User: What chemical problem does this site on a hemerythrin-like domain-containing protein from Ignavibacteriota pose for a nanobody?

Target: MSFINWNEKTTVAVEKIDSQHKTMVDIVNDLYESHSIYSKERIIEILHGLLEDLKFHFFTEEDYMKKYKFPGYISHKLEHDRFIRNFIDYIVKLESGDKEFDIDFLNSFRNWFINHLELNDKKCAIFIKEKEEECA

Starting nanobody: QVQLQESGGGLVQAGGSLRLSCAASGNKLILYDMGWYRQAPGKEREFVAGIEFPRTDYADSVKGRFTISRDNAKNTVYLQMNSLKPEDTAVYYCAARVYSDEPQYWGQGTQVTVSS

Here is the predicted structure of the unmutated complex.
Amino acid sequence: MSFINWNEKTTVAVEKIDSQHKTMVDIVNDLYESHSIYSKERIIEILHGLLEDLKFHFFTEEDYMKKYKFPGYISHKLEHDRFIRNFIDYIVKLESGDKEFDIDFLNSFRNWFINHLELNDKKCAIFIKEKEEECA
Amino acid sequence: QVQLQESGGGLVQAGGSLRLSCAASGNKLILYDMGWYRQAPGKEREFVAGIEFPRTDYADSVKGRFTISRDNAKNTVYLQMNSLKPEDTAVYYCAARVYSDEPQYWGQGTQVTVSS
């Protein structure tokens, strides 16, 4: 079994969002399986790419929320901003040598991702699909 | 510590265009919010454009004329300046910030002069 299982329970049935989720899941699963053979410099490079993917994904969700006036937009954005700050802080500490890469970071990412998906992204995706059907 | 170097400034006729570049070294730009600021003689430095990837923001005086963009692979931020006016004459600075409303890292600046 993968570190993050990608299946029907993790999809929200919005193609753009699901594609972005899958890309990030594949990166995190690769880090979990292979981090012991990667150099520190390679791990940091992968984390920079994951950060870029995460920022773009949060922008995509927030843009949908604004477009359709989703009532939870502000709280969603605050959660996104907090996660981004924590992620950047981790990368900076790895680069400075103040922290070593560890599995606890990956566990934290998985827990946040699954909870965020279940509590927020699924509600938003249902809302998006209903609004797009009304306009179709 | 990120180091920023601007280029692309110069003299241009009113109505013309310039493209400024800000090359970063020492760290990846994705870690920072990036901006362009400008300072005309005798005036305070003012915000021109910013990018909190992938969002962009602009001062009202340049909206529709200037475009900020970034190329993460080249670790570079750009400012495309179109329909230039004499009041756009200033030294333009690239700046980066982390967790702060105020920039922490600055380039040395590049002069833009728009003649009437």

Advisor: The site is a helical surface where hydrophobic side chains lie among charged ones, so a binder must cover the former without stranding the latter away from water. All structures and outcomes here are computed, not measured.

Numbering runs sequentially along each chain, without an antibody scheme. The binder's CDR1 lies against target H48, L51, E52, K55, I88 and I91. Its CDR2 covers target F56 and F59 and forms a salt bridge to E62, while CDR3 reaches target R85. Each candidate is compared with the incumbent, the best design so far.

User: What does K28→N + I30→G in the binder's CDR1 do?

Advisor: It ranks far worse, so the starting design stays. Binder K28 rests on target H48, while I30 packs against target H48, L51 and E52 and makes a backbone hydrogen bond to K55. The candidate has no reliable pose. Lost packing is a plausible cause, but neither mutation can be blamed individually.

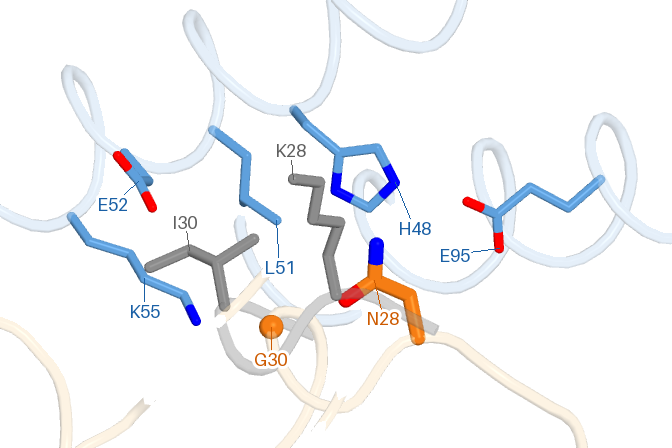
K28→N + I30→G near target H48, L51, E52, K55 and E95, with old side chains gray, new ones orange and target residues blue. The close-ups each come from a single predicted structure, whose polar contacts are dashed; the discussion ignores those that don't recur across predictions.

User: What about P54→G in CDR2?

Advisor: This is predicted to destabilize the complex greatly. Binder P54 sits against target F56 and F59, and with glycine no dependable pose emerges. Glycine removes the ring and frees the backbone, so both packing and loop shape may suffer.

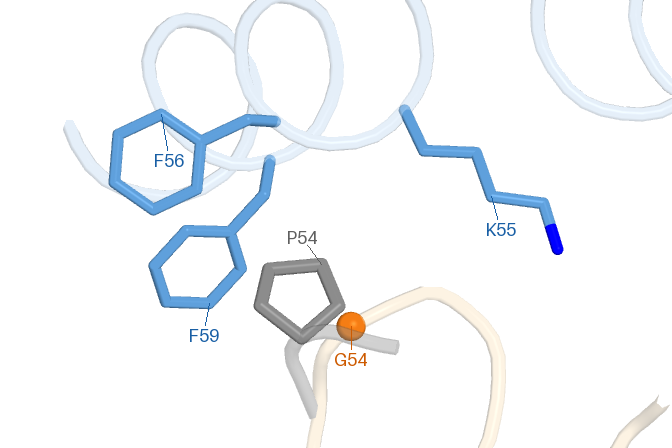
P54→G laid onto the earlier design's pose, beside target K55, F56 and F59.

User: And its neighbor, F53→V?

Advisor: The candidate is a poorer predicted binder. Valine touches the same target residues as phenylalanine: E52, K55 and F56. However, binder I30 loses target L51, and binder Y99 leaves target R85 for K55 and D81. The smaller side chain apparently lets the binder settle differently.

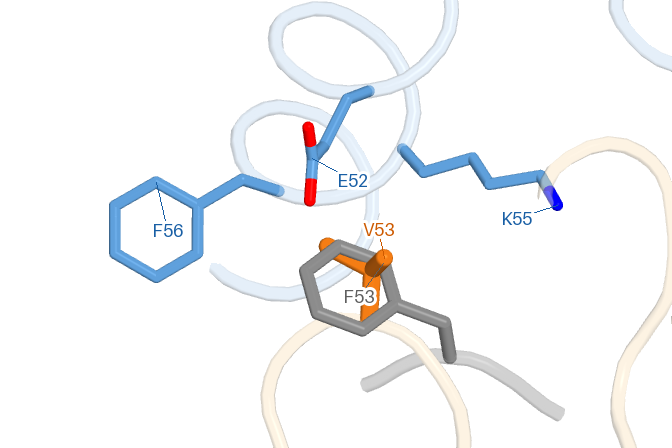
F53→V with target E52, K55 and F56.

User: How does K28→R fare?

Advisor: It is expected to enhance affinity and becomes the incumbent. Both side chains pack against target H48, so the contacts alone do not explain the gain. Arginine keeps the positive charge, and its flat guanidinium group may lie better against the histidine ring.

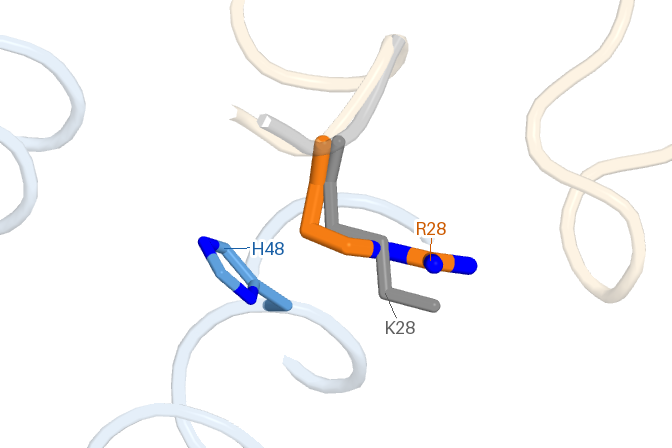
K28→R beside target H48.

User: What happens with Y99→F in CDR3?

Advisor: This ranks better and is carried forward with R28. Tyrosine packs against target R85, and phenylalanine keeps that contact while adding target I88. Dropping the hydroxyl probably suits the hydrophobic surface of that isoleucine.

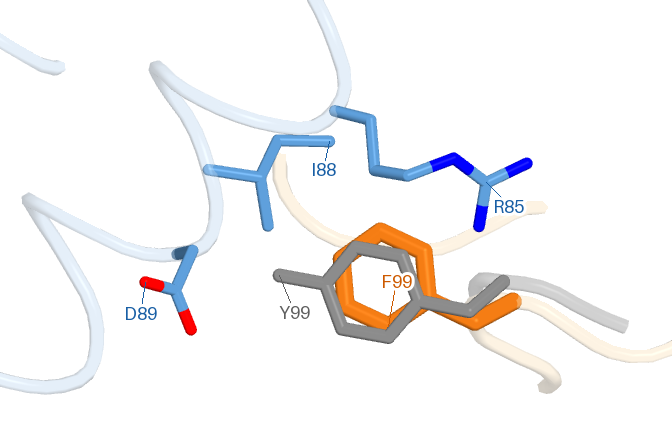
Y99→F with target R85, I88 and D89.

User: How does F53→V do in this new background?

Advisor: It ranks far worse. The binder gives up the ring that lies across target E52, K55 and F56, and this time its position cannot be predicted with confidence. Valine seems too small for this spot in either background.

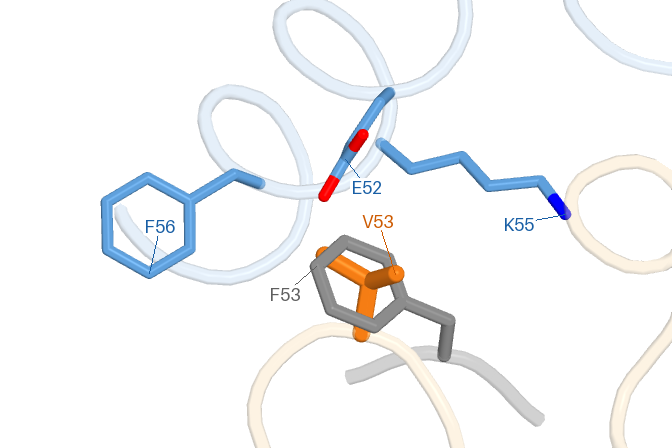
F53→V in the updated binder, near target E52, K55 and F56.

User: What about reversing a charge with R28→D?

Advisor: A large reduction in affinity is expected. Binder R28 leans on target H48, whereas the aspartate candidate finds no convincing pose. Aspartate is much shorter, and its negative charge may be repelled by nearby target E95.

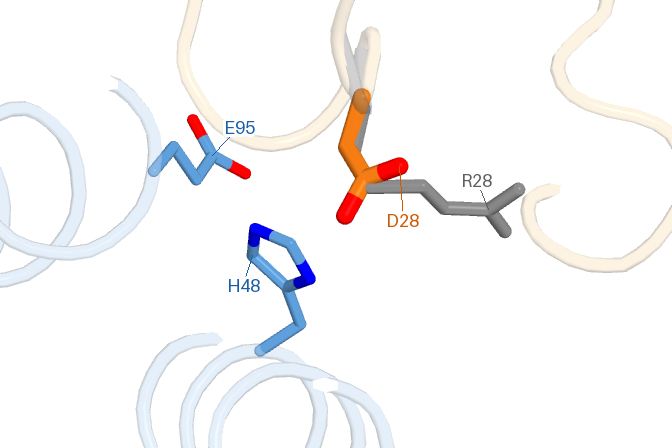
R28→D laid onto the earlier design's pose, near target H48 and E95.

User: And L29→I + V98→L?

Advisor: The pair is predicted to stabilize the complex, and both mutations join the incumbent. Binder position 29 has no consistent target contact before or after. Binder V98 grazes target I88, and leucine also brushes V92. Such light contacts hardly explain the gain, and neither mutation can take the credit alone.

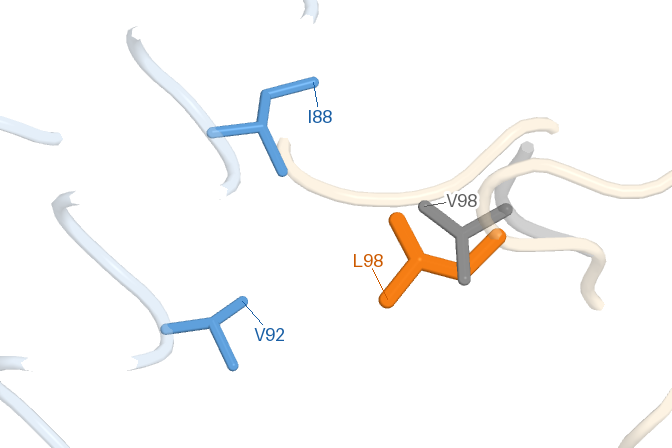
V98→L with target I88 and V92.

User: What does I30→T do?

Advisor: It ranks about the same, so I30 stays. Isoleucine packs against target H48, L51, E52 and K55. Threonine keeps the E52 packing and the backbone hydrogen bond to K55, and it hydrogen-bonds to H48. That polar contact may offset the hydrophobic packing it gives up.

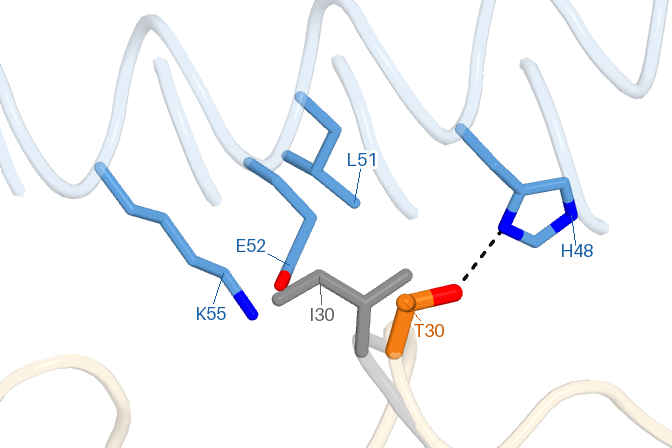
I30→T with target H48, L51, E52 and K55.

User: And I30→R?

Advisor: This is a far poorer predicted binder. Arginine forms salt bridges with target E45 and E52 and still touches H48, but loses the L51 and K55 packing and the backbone hydrogen bond. Binder R28 gains salt bridges to target E45 and E95, while binder N27 loses the hydrogen bond it makes to E95 in the incumbent. Exposed charge pairs apparently cannot replace the close fit of a compact residue.

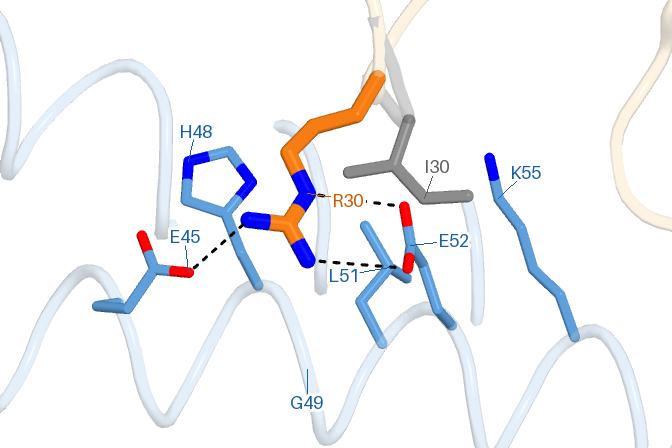
I30→R among target E45, H48, G49, L51, E52 and K55.

User: How does P54→L compare?

Advisor: It ranks far worse. Leucine still packs against target F56 and F59, but binder I30 loses target H48 and binder F53 loses target E52. Hydrophobicity alone seems insufficient, and proline's compact ring may help position the other contacts.

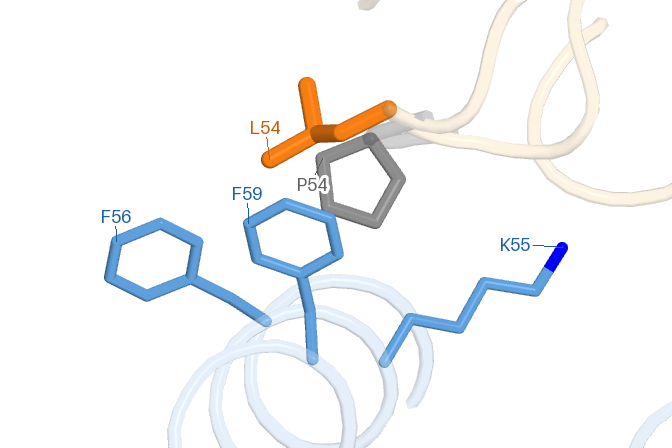
P54→L beside target K55, F56 and F59.

User: What about P54→D?

Advisor: Aspartate is expected to reduce affinity sharply. It makes only glancing contact with target F56 and F59, where proline packs. Binder R55 gains a salt bridge to target D63 and binder F53 reaches F59, but binder I30 loses target H48 and L51, and N27 loses target E95. A carboxylate is probably a poor partner for these aromatic rings, and the backbone again lacks proline's restraint.

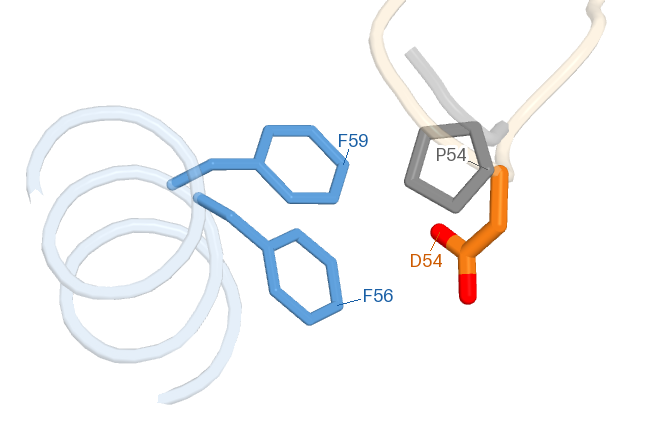
P54→D near target F56 and F59, with the old binder laid onto the new pose.

User: What comes of R28→F + F53→L?

Advisor: Together they are predicted to destabilize the complex severely. Binder F28 keeps target H48 and adds E95, while binder L53 keeps target E52 and F56 but loses K55. CDR3 gains some packing, yet binder I30 loses target L51, L31 loses target H48, and R55 loses its salt bridge to target E62. Either mutation, or both, could be responsible.

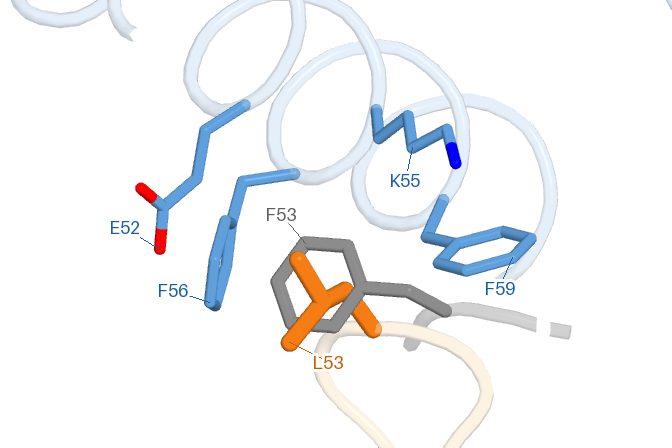
F53→L with target E52, K55, F56 and F59.

User: And F99→M?

Advisor: Predicted affinity is essentially unchanged, and F99 stays. In the incumbent, phenylalanine touches target R85, I88 and D89, and methionine keeps R85 and I88. This suggests that the position needs a sizable nonpolar side chain, though not necessarily a ring.

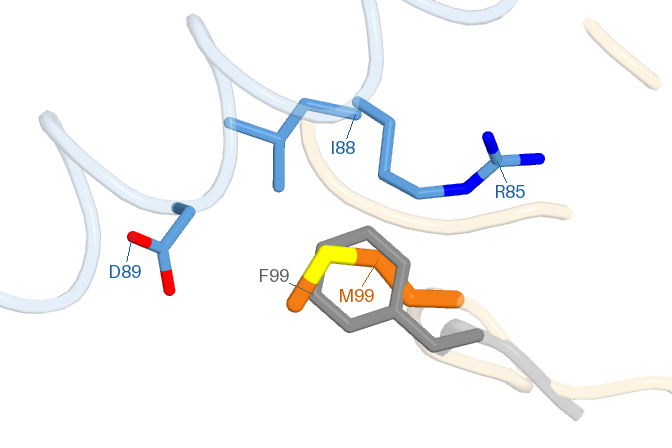
F99→M with target R85, I88 and D89.

User: What does L31→F do in CDR1?

Advisor: It makes a much poorer predicted binder. Leucine packs against target H48, I88 and I91, and phenylalanine trades H48 for L51 and V92. Meanwhile binder N27 loses target E95, R55 loses target E62, and F99 loses target I88. The bulkier ring probably displaces the binder, disturbing contacts in every CDR.

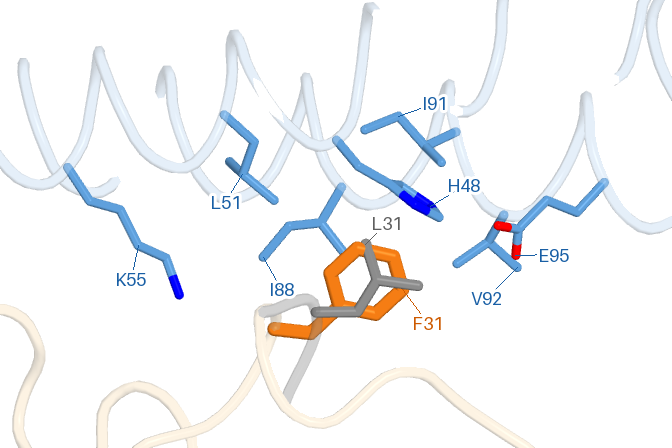
L31→F among target H48, L51, K55, I88, I91, V92 and E95.

User: How about L98→I?

Advisor: The two rank about level, so leucine is kept. Binder L98 only skims target I88 and V92, whereas isoleucine packs more firmly against I88 alone. This edge of the interface seems to accept either shape.

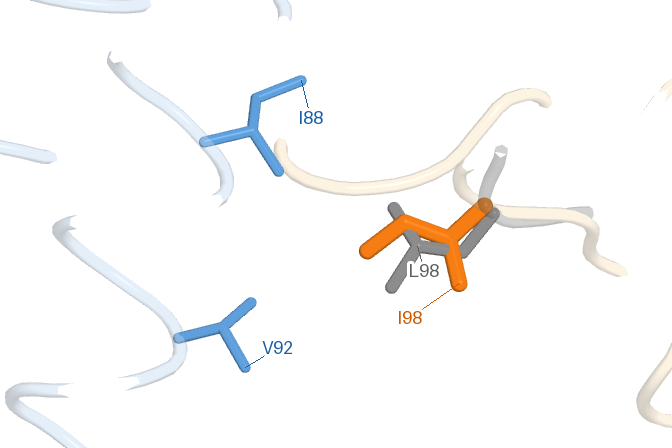
L98→I with target I88 and V92.

User: What is the effect of R28→S?

Advisor: Serine is expected to reduce affinity. It just grazes target H48 and E95, where arginine packs against H48. Binder I30 also loses target L51 and its backbone hydrogen bond to K55, and binder L31 loses target H48. A long, positive side chain at 28 may help seat the whole loop.

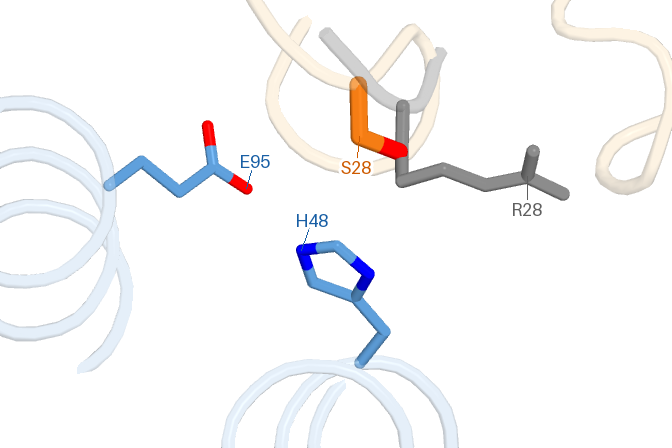
R28→S near target H48 and E95.

User: And N27→Y?

Advisor: That candidate ranks far worse. Binder N27 hydrogen-bonds to target E95, but tyrosine merely packs against it, and binder L31 loses target H48. A small amide probably suits this carboxylate better than a bulky ring does.

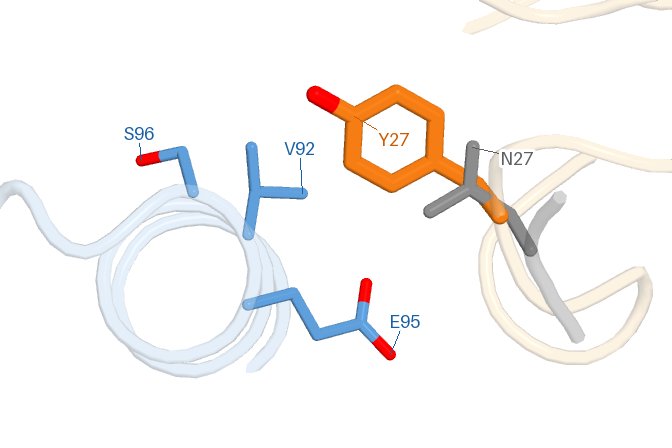
N27→Y near target V92, E95 and S96.

User: Which design is best overall?

Advisor: The one carrying K28→R + L29→I + V98→L + Y99→F. It ranks far better than the start, and its interface is predicted with confidence.

Final nanobody: QVQLQESGGGLVQAGGSLRLSCAASGNRIILYDMGWYRQAPGKEREFVAGIEFPRTDYADSVKGRFTISRDNAKNTVYLQMNSLKPEDTAVYYCAARLFSDEPQYWGQGTQVTVSS

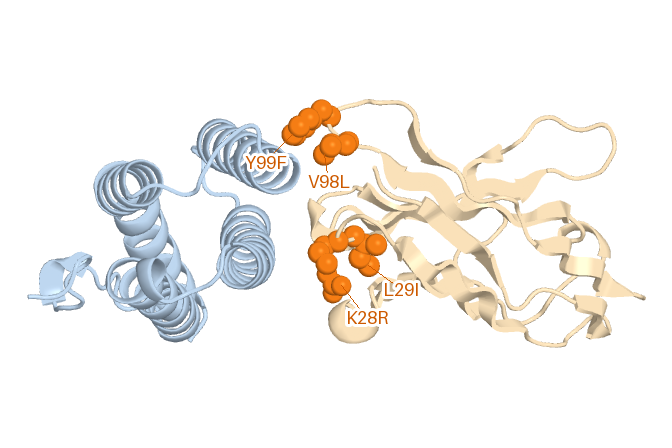
The final complex, with the target pale blue, the binder pale orange and side chains that differ from the start as orange spheres.

User: What does this target want from a binder?

Advisor: The predictions favor closely fitted packing from CDR1 and CDR2. In the binder's CDR1, that means a small hydrogen-bonding N27 for target E95 and a long, positive residue at 28, preferably arginine, against target H48. Position 30 suits a compact, branched isoleucine or threonine that keeps the backbone hydrogen bond to target K55, and 31 suits leucine against target I88 and I91.

In CDR2, they favor binder F53 across target E52, K55 and F56, and binder P54 against target F56 and F59. CDR3 is more tolerant, taking leucine or isoleucine at 98 and phenylalanine or methionine at 99, near target I88. Binder R55 pairs with target E62, and framework R70 and N72 engage target E52, though no candidate tests these positions.

The predictions argue against short or acidic residues at binder position 28, bulky rings at 27 or 31, shrinking F53, replacing P54, and trading the snug fit at 30 for extra salt bridges.